Side-chain substitutions in an antibody against an Erysipelothrix ferritin-like protein

The antibody Fv covered a largely helical surface of a ferritin-like protein from Erysipelothrix. One helix presented a run of acidic side chains, with phenylalanines near its start. Beside it lay the target's last helix, rich in aromatic and nonpolar residues, and a short tail ending in aspartate.

Target sequence: MNNLYEEMNVFLADQIVLGMKIHNIHWFLKGEGFFPVHEQMDTYYEEAEERIDEVAERLLTIGSKPVGNLAEVLKMTSIKELDQSWKTAKEGFEHLIVDFEHMNRSALRLVELAEAANDPGTADYFTAVSQDLGKNLWMFNAYIRD

Starting antibody: VH: QVQLQESGPGLVKPSETLSLTCTVSGFSRRLRYMHWVRQAPGKGLEWLGVIARDGLTSYNTPFTSRLTISVDTSKNQFSLKLSSVTAADTAVYYCARLKLGFFDHWGQGTLVTVSS VL: EIVLTQSPDFQSVTPKEKVTITCRASQSYRGFNHWYQQKPDQSPKLLIKHASELASGIPSRFSGSGSGTDFTLTINSLEAEDAATYYCQQSGDDHLTFGQGTKLEIK

Computed backbone of the complex, before any changes:
């Protein structure tokens, strides 16, 4: 039970930092494909924001407490922040691929932990998360390939 | 529940400016972008341009000198102006939302006829 | 500019038959192809997104495939309500483009 809550909070912390990275890419985007990629980042940020709320509320629902301040988030996360330099669309997607792969591995580990804890609701939630992340990864990889 | 509605005069004289408004309702979050697409009678779809809520625009090449797309954030409204119109600009005009590369919501469209 | 060429421009078809519409891009591009259905006096309706994903509420007789420069919309068992004009659209460039359209009529 503590291992499930602990890993869910690491996922939440990672998702919060990833939301900021999506905004960074959105704001500092340069070069070819600006408008379509600028629009796409806005959608991915919305998805990240929704996931943050869902994970936090699930933690509360199952009797735990979500991480709720940036100082603690930064201690928990393994996601590296971006600098404030201008980025091409390809560079932006390359960063997201690395991070979304990490998030997908974390989601799959959380499915296993939730099943072991007899929490099918949490297992079902992170199964759906893994499917969404996989779809996003497919789209990111399609963008950076020739 | 999501609604995009175009409005404006249905008849415009040649050489004048066509002016349309797109009103947005039913979204849980304010839209950040709006696209405009037109369709001449019996013809295909033609993308005109896009605006972000911060005012950045991108216009299809043939329209760069005549097209102005704008936003009034206080009214949640997007507007299109096309100057120096001719009969070739007679079309149904749509506003539409793009999401991840495809248009998932379209307005009803409004026919604008350019005639002297 | 990425030009999308559809084939055929027009086809008169018998109900319950299979219909195939193609969309060819003038060059490869980063991004995806999408398909719309438009009936007279109506706005376009999304059918297929990202080359092969069926849009919400669209019957399973519709399917999409393709990659690179060549994309296909298939209607496996045509119904009378499928009489419409079909458009492909690319989202891989700063300027979006549509195919010229394919009109299907029922015999």
């Amino acid at each position: 039970m503590n291992n499930l809550y602990e890993e869910m909070n690491v996922f939440l912390a990672d998702q919060i930092v990833l939301g900021m990275k999506i905004h960074n890419i959105h704001w500092f985007l340069k070069g070819e494909g600006f408008f379509p990629v600028h629009e796409q980042m806005d959608t991915y940020y919305e998805e990240a924001e929704e996931r943050i709320d869902e994970v936090a509320e699930r933690l509360l629902t199952i009797g735990s407490k979500p991480v709720g301040n940036l100082a603690e988030v930064l201690k928990m996360t393994s996601i590296k922040e971006l600098d404030q330099s201008w980025k091409t669309a390809k560079e932006g997607f390359e960063h997201l691929i690395v991070d979304f792969e990490h998030m997908n591995r974390s989601a799959l580990r959380l499915v296993e932990l939730a099943e072991a804890a007899n929490d099918p609701g949490t297992a079902d939630y992170f199964t759906a998360v893994s499917q969404d992340l996989g779809k996003n990864l497919w789209m990111f990889n399609a963008y950076i390939r020739d | 529940q999501v609604q995009l509605q175009e409005s404006g005069p249905g008849l415009v004289k040649p050489s004048e400016t066509l002016s349309l408004t797109c009103t947005v309702s039913g979204f849980s979050r304010r839209l950040r972008y709006m696209h405009w697409v037109r369709q001449a009678p019996g013809k295909g779809l033609e993308w005109l341009g896009v605006i972000a809520r911060d005012g950045l625009t991108s216009y299809n090449t043939p329209f760069t000198s005549r097209l102005t797309i704008s936003v009034d954030t206080s009214k949640n409204q997007f507007s299109l102006k096309l100057s120096s119109v001719t009969a070739a600009d007679t079309a149904v005009y749509y506003c539409a939302r793009l999401k991840l590369g495809f248009f998932d919501h379209w307005g009803q469209g409004t026919l604008v006829t350019v005639s002297s | 500019e990425i030009v999308l060429t559809q084939s055929p421009d027009f086809q008169s078809v018998t109900p319950k038959e299979k219909v195939t519409i193609t969309c060819r891009a003038s060059q490869s591009y980063r991004g995806f192809n999408h398909w719309y259905q438009q009936k007279p006096d109506q706005s376009p309706k999304l059918l297929i997104k990202h080359a092969s994903e069926l849009a919400s509420g669209i019957p399973s007789r519709f399917s999409g495939s393709g990659s690179g420069t060549d994309f296909t919309l298939t209607i496996n068992s045509l119904e009378a309500e499928d009489a419409a004009t079909y458009y492909c659209q690319q989202s891989g460039d700063d300027h979006l483009t549509f195919g010229q359209g394919t009109k299907l009529e029922i015999k």

All structures were predicted, and each reported effect came from a computed assessment of the interface rather than a measurement. HC and LC mark the antibody's heavy and light chains, numbered sequentially along each chain, and residues without either label belong to the target. Each variant was built on the current lead, the best design up to that point.

For HC H35W with HC K99L, predicted binding was lower than for the starting antibody. HC H35 in CDR-H1 had hydrogen-bonded to target E39, and HC K99 in CDR-H3 had rested against T43. The variant could not be placed reliably on the target, so its contacts offered no explanation, and neither substitution was kept.

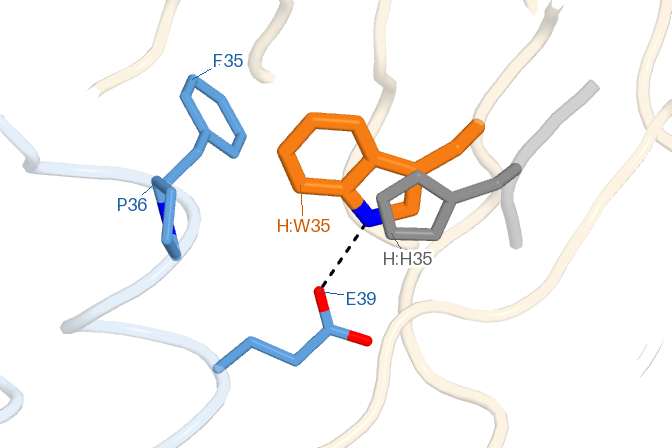
HC H35W is shown with the old side chain in gray, the new one in orange, and target F35, P36 and E39 in blue. Only one of the repeated predictions is pictured each time, with dashes for its possible hydrogen bonds; the description keeps to bonds found in a majority of the models.

The HC L100H variant was compared with the current lead, and its predicted binding was judged better. This CDR-H3 leucine had lain against target Q40, T43, Y44 and M139. Histidine stayed against T43 and Y44 while hydrogen-bonding to Q40 and E47, which suggested that a polar ring suited this partly polar site. Nearby, HC K99 gained a salt bridge to E46, while HC R32 lost its own to D42. HC L100H was carried forward.

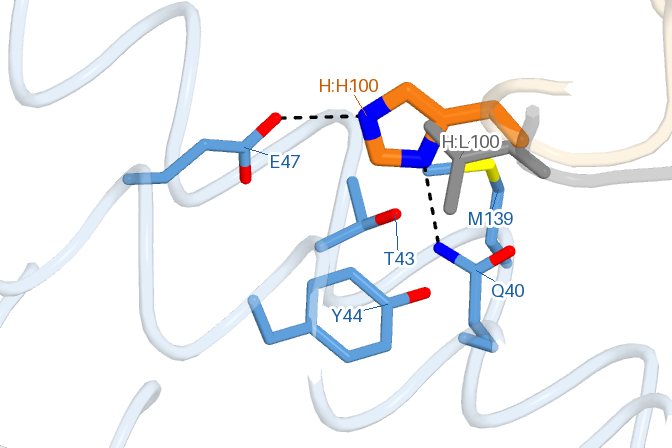
HC L100H is shown with target Q40, T43, Y44, E47 and M139.

Set against the current lead, a variant combining HC R32K, HC Y33W and LC D94I was predicted to be inferior. Both new CDR-H1 residues kept most of the old contacts, although tryptophan lacked the tyrosine's hydrogen bond to the target H38 backbone. In CDR-L3, isoleucine gave up the aspartate's hydrogen bond to the G33 backbone and only grazed P36. Lost polar contacts may have mattered, but no single substitution could be blamed, and the set was dropped.

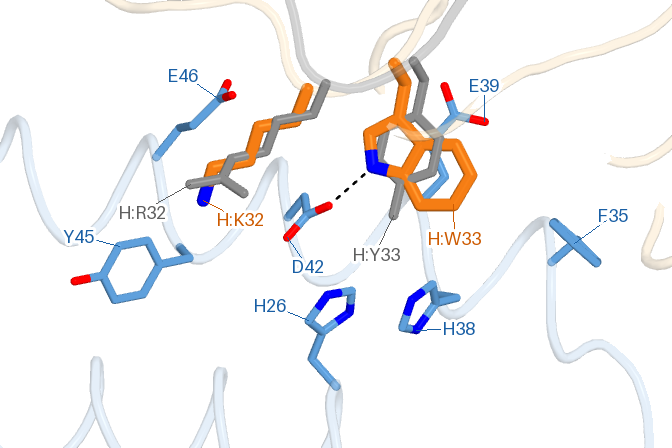
HC Y33W and HC R32K are shown near target F35, H38, E39 and D42.

The HC K99Y change seemed to help predicted binding. Tyrosine preserved the lysine's contact with target T43 and replaced the salt bridge to E46 with a hydrogen bond to E47. Even beside an acidic helix, a rigid ring with a hydroxyl may have fitted better than a flexible positive side chain. This variant became the current lead.

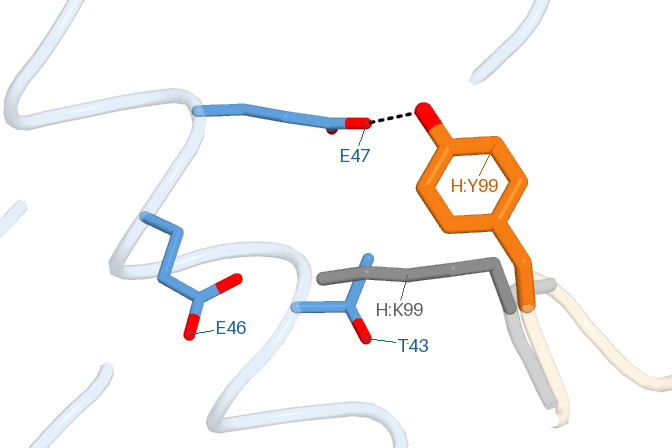
HC K99Y is shown with target T43, E46 and E47.

The variant pairing HC Y33H with LC R30L showed greatly reduced binding in the prediction. The smaller histidine still hydrogen-bonded to target D42 but no longer reached F35 or H38. LC R30 in CDR-L1 had formed a salt bridge with D146 and hydrogen bonds to the backbone of Y143, I144 and R145, whereas leucine merely leaned on Y143. Either loss could have contributed, and the lead was unchanged.

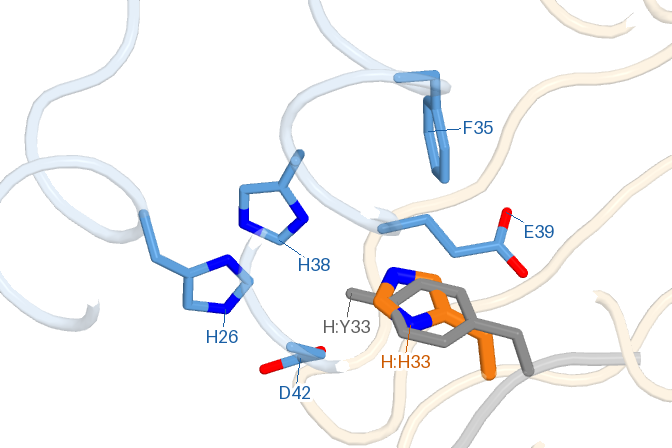
HC Y33H is shown near target F35, H38, E39 and D42.

Taken together, HC R32K and HC G101F appeared to favor binding in the model. The CDR-H3 glycine had scarcely reached target Q40, but phenylalanine nestled among P36, V37, Q40, F93 and Y143. Lysine formed a salt bridge with D42, whereas the arginine had by then paired with E46. Filling a mostly hydrophobic hollow was a plausible source of the gain, although neither substitution was tested alone. Both were kept.

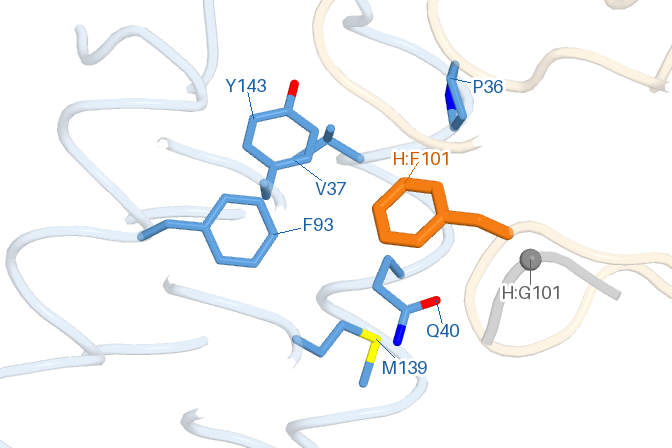
HC G101F is shown with target P36, V37, Q40, F93, M139 and Y143.

For HC R29V with LC Y29T, computed binding was much lower. HC R29 in CDR-H1 had lain along target E46 and formed a salt bridge with E49, while LC Y29 in CDR-L1 had only brushed E32. Neither replacement held a stable contact, and HC F101 lost touch with V37 and Y143. The missing charge pair was a likely contributor, and the variant was discarded.

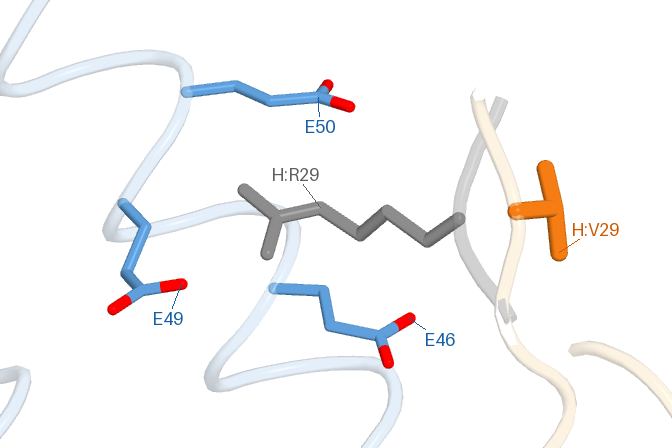
HC R29V is shown with target E46, E49 and E50.

The LC R30I variant was weighed against the current lead, and its modelled binding was judged worse. Isoleucine still touched target Y143 but lost the contact with K90, the salt bridge to D146 and the backbone hydrogen bonds from Y143 to R145. It also removed a positive charge close to K90, but that relief apparently counted for less than the arginine's hold on the tail. Arginine stayed.

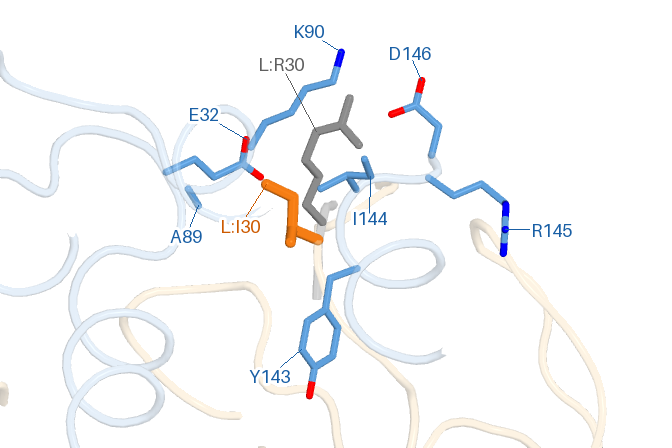
LC R30I is shown near target K90, Y143, I144, R145 and D146.

When HC K32F, HC V50A and LC G31L were jointly set against the current lead, predicted binding was far inferior. Phenylalanine traded the lysine's salt bridge to target D42 for contact with E46, and HC R29 lost its salt bridge to E49. Alanine in CDR-H2 still met F35, while leucine in CDR-L1 found no lasting partner where glycine had grazed Y143. Poorer charge pairing along the acidic helix may have driven the decline. None of these substitutions was retained.

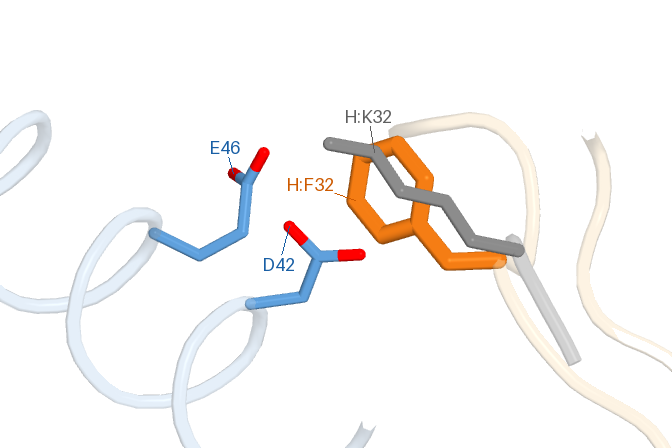
HC K32F is shown with target D42 and E46.

The combined HC S58N, LC S91T and LC D93K change seemed to help computed binding. In CDR-L3, LC D93 had only skimmed target P36, whereas lysine lay against E32 and formed a salt bridge with it. Asparagine in CDR-H2 touched F35 as serine had, and threonine remained at the fringe of P36. The charge reversal offered the clearest explanation, though it was not isolated. All three entered the current lead.

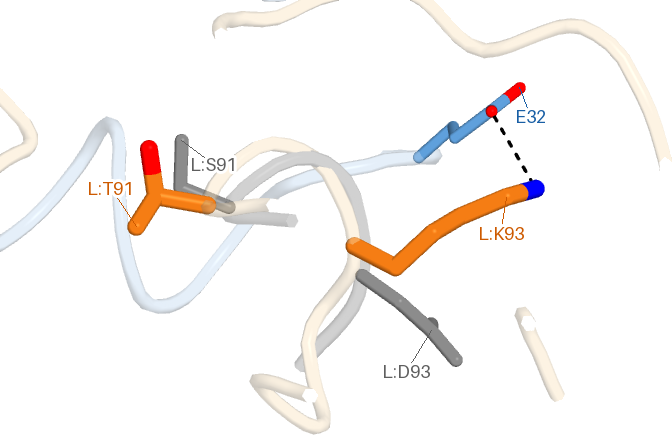
LC D93K and LC S91T are shown with target E32.

The HC Y33R variant showed reduced predicted binding. Tyrosine had rested against target E39 and D42 and hydrogen-bonded to D42. Arginine kept the E39 contact, made a salt bridge with D42 and hydrogen-bonded to H38, while HC F101 lost contact with Y143. These contacts did not clearly explain the decline, though the ring's shape may have mattered more than added charge. Tyrosine was retained.

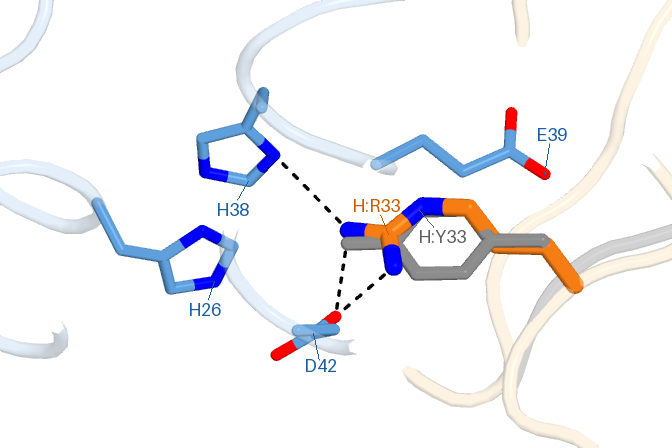
HC Y33R is shown with target H26, H38, E39 and D42.

Taken as a pair, HC H35R and LC R30L appeared to disfavor modelled binding strongly. Arginine replaced the histidine's hydrogen bond and close fit to target E39 with a salt bridge, and HC L98 lost contact with that glutamate. The new leucine touched Y143 and I144 but gave up the polar bonds to the target's end. That loss probably hurt again, and the longer arginine may also have fitted poorly. The pair was dropped.

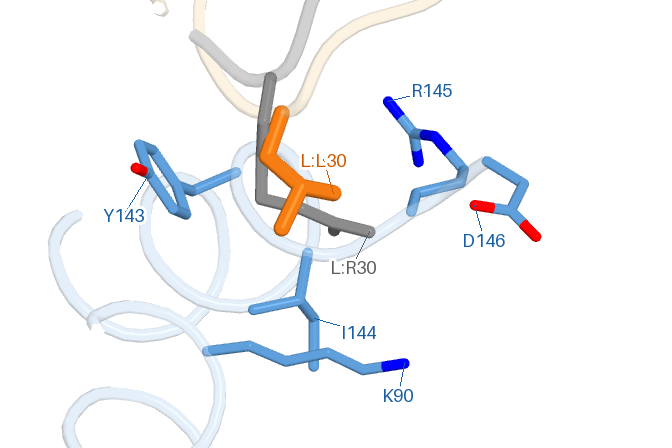
LC R30L is shown with target K90, Y143, I144, R145 and D146.

For LC R30I with LC D94N, binding was predicted to be lower. Asparagine reproduced the aspartate's contact with target F35 and its hydrogen bonds to the F34 and F35 backbone. Isoleucine kept only a contact with Y143, losing the backbone bonds and the D146 salt bridge. Having already fared poorly alone, it was the likelier cause. The lead stood.

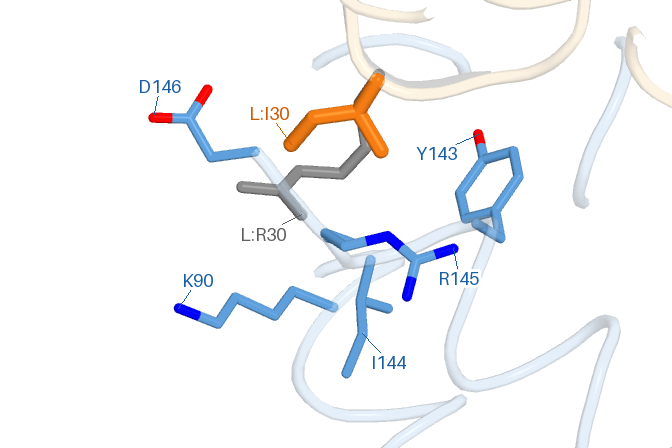
LC R30I is shown with target K90 and residues Y143 through D146.

A variant carrying HC L98Y and LC R30S was assessed against the current lead, and its computed binding was judged worse. Tyrosine in CDR-H3 kept the leucine's contact with target E39 and also reached P36, hydrogen-bonding to its backbone. Serine touched only Y143 and, though polar, was presumably too short to replace arginine. Any benefit from the tyrosine could have been masked, and neither substitution was kept.

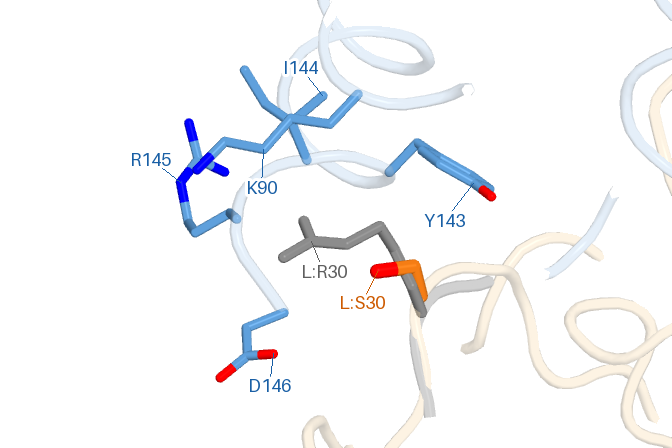
LC R30S is shown with target K90, Y143, I144, R145 and D146.

Set against the current lead, LC F32V was found inferior in predicted binding. The CDR-L1 phenylalanine had spanned target M139, A142 and Y143, but valine reached only A142, and LC R30 lost its hydrogen bond to the Y143 backbone. This nonpolar face seemed to need a broad side chain, and phenylalanine remained.

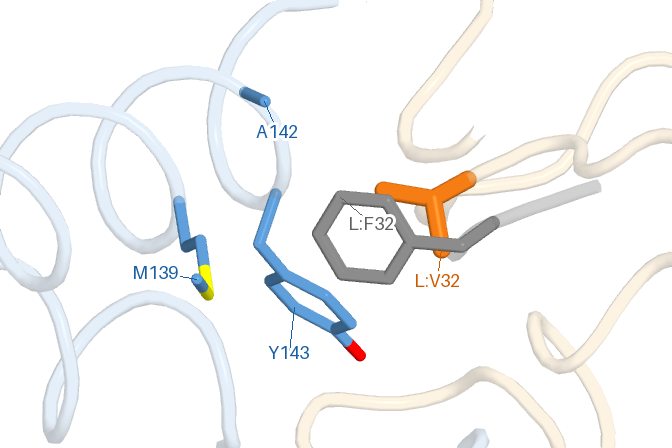
LC F32V is shown with target M139, A142 and Y143.

The HC R30G change seemed to do essentially nothing to predicted binding. Neither arginine nor glycine at this CDR-H1 position engaged the target consistently, which probably explained the tolerance. The substitution was not carried forward.

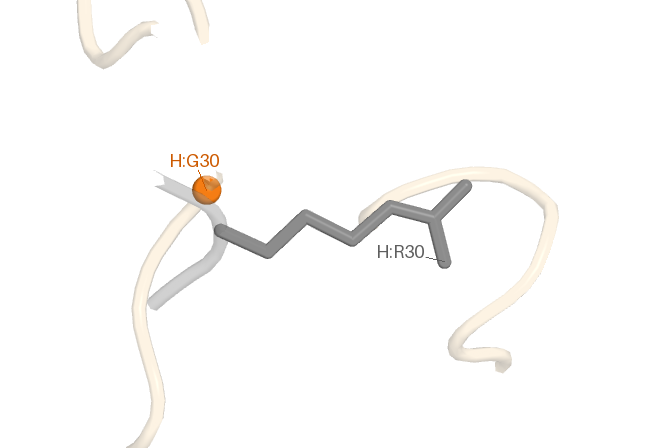
HC R30G is shown with no target residue close enough to be drawn.

The best design overall carried HC R32K, HC S58N, HC K99Y, HC L100H, HC G101F, LC S91T and LC D93K. It was predicted to bind far better than the starting antibody, and its interface was modelled with confidence.

Final antibody: VH: QVQLQESGPGLVKPSETLSLTCTVSGFSRRLKYMHWVRQAPGKGLEWLGVIARDGLTNYNTPFTSRLTISVDTSKNQFSLKLSSVTAADTAVYYCARLYHFFFDHWGQGTLVTVSS VL: EIVLTQSPDFQSVTPKEKVTITCRASQSYRGFNHWYQQKPDQSPKLLIKHASELASGIPSRFSGSGSGTDFTLTINSLEAEDAATYYCQQTGKDHLTFGQGTKLEIK

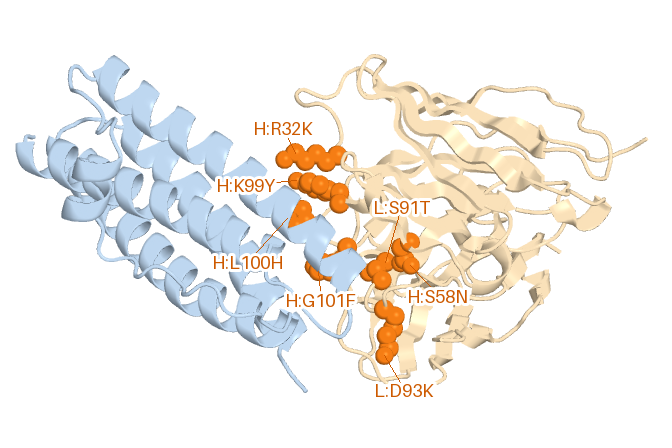
The final complex is shown with the target in pale blue, the antibody in pale orange, and side chains that differ from the start as orange spheres.

Along the acidic helix, the predictions favored designs with positive side chains at HC 29 and HC 32, facing target E49 and D42. They also favored rings capable of hydrogen bonding: HC Y33 at D42, HC H35 at E39, HC Y99 against T43, and HC H100 at Q40 and E47. The more nonpolar surface suited broad aromatics, with HC F101 among P36, V37, F93 and Y143, and LC F32 across the last helix. Toward the edges, the preferred design used LC R30 to hold D146 and the nearby backbone, LC K93 to pair with E32, and LC D94 to bond to the F34 and F35 backbone.

The predictions argued against shrinking LC F32, replacing LC R30 with a short or nonpolar residue, and, less directly, removing the charges at HC 29 and HC 32. Nor did they reward positive charge everywhere: variants with arginine at HC 33 or HC 35 gained a salt bridge yet fared worse than the lead that kept its polar rings.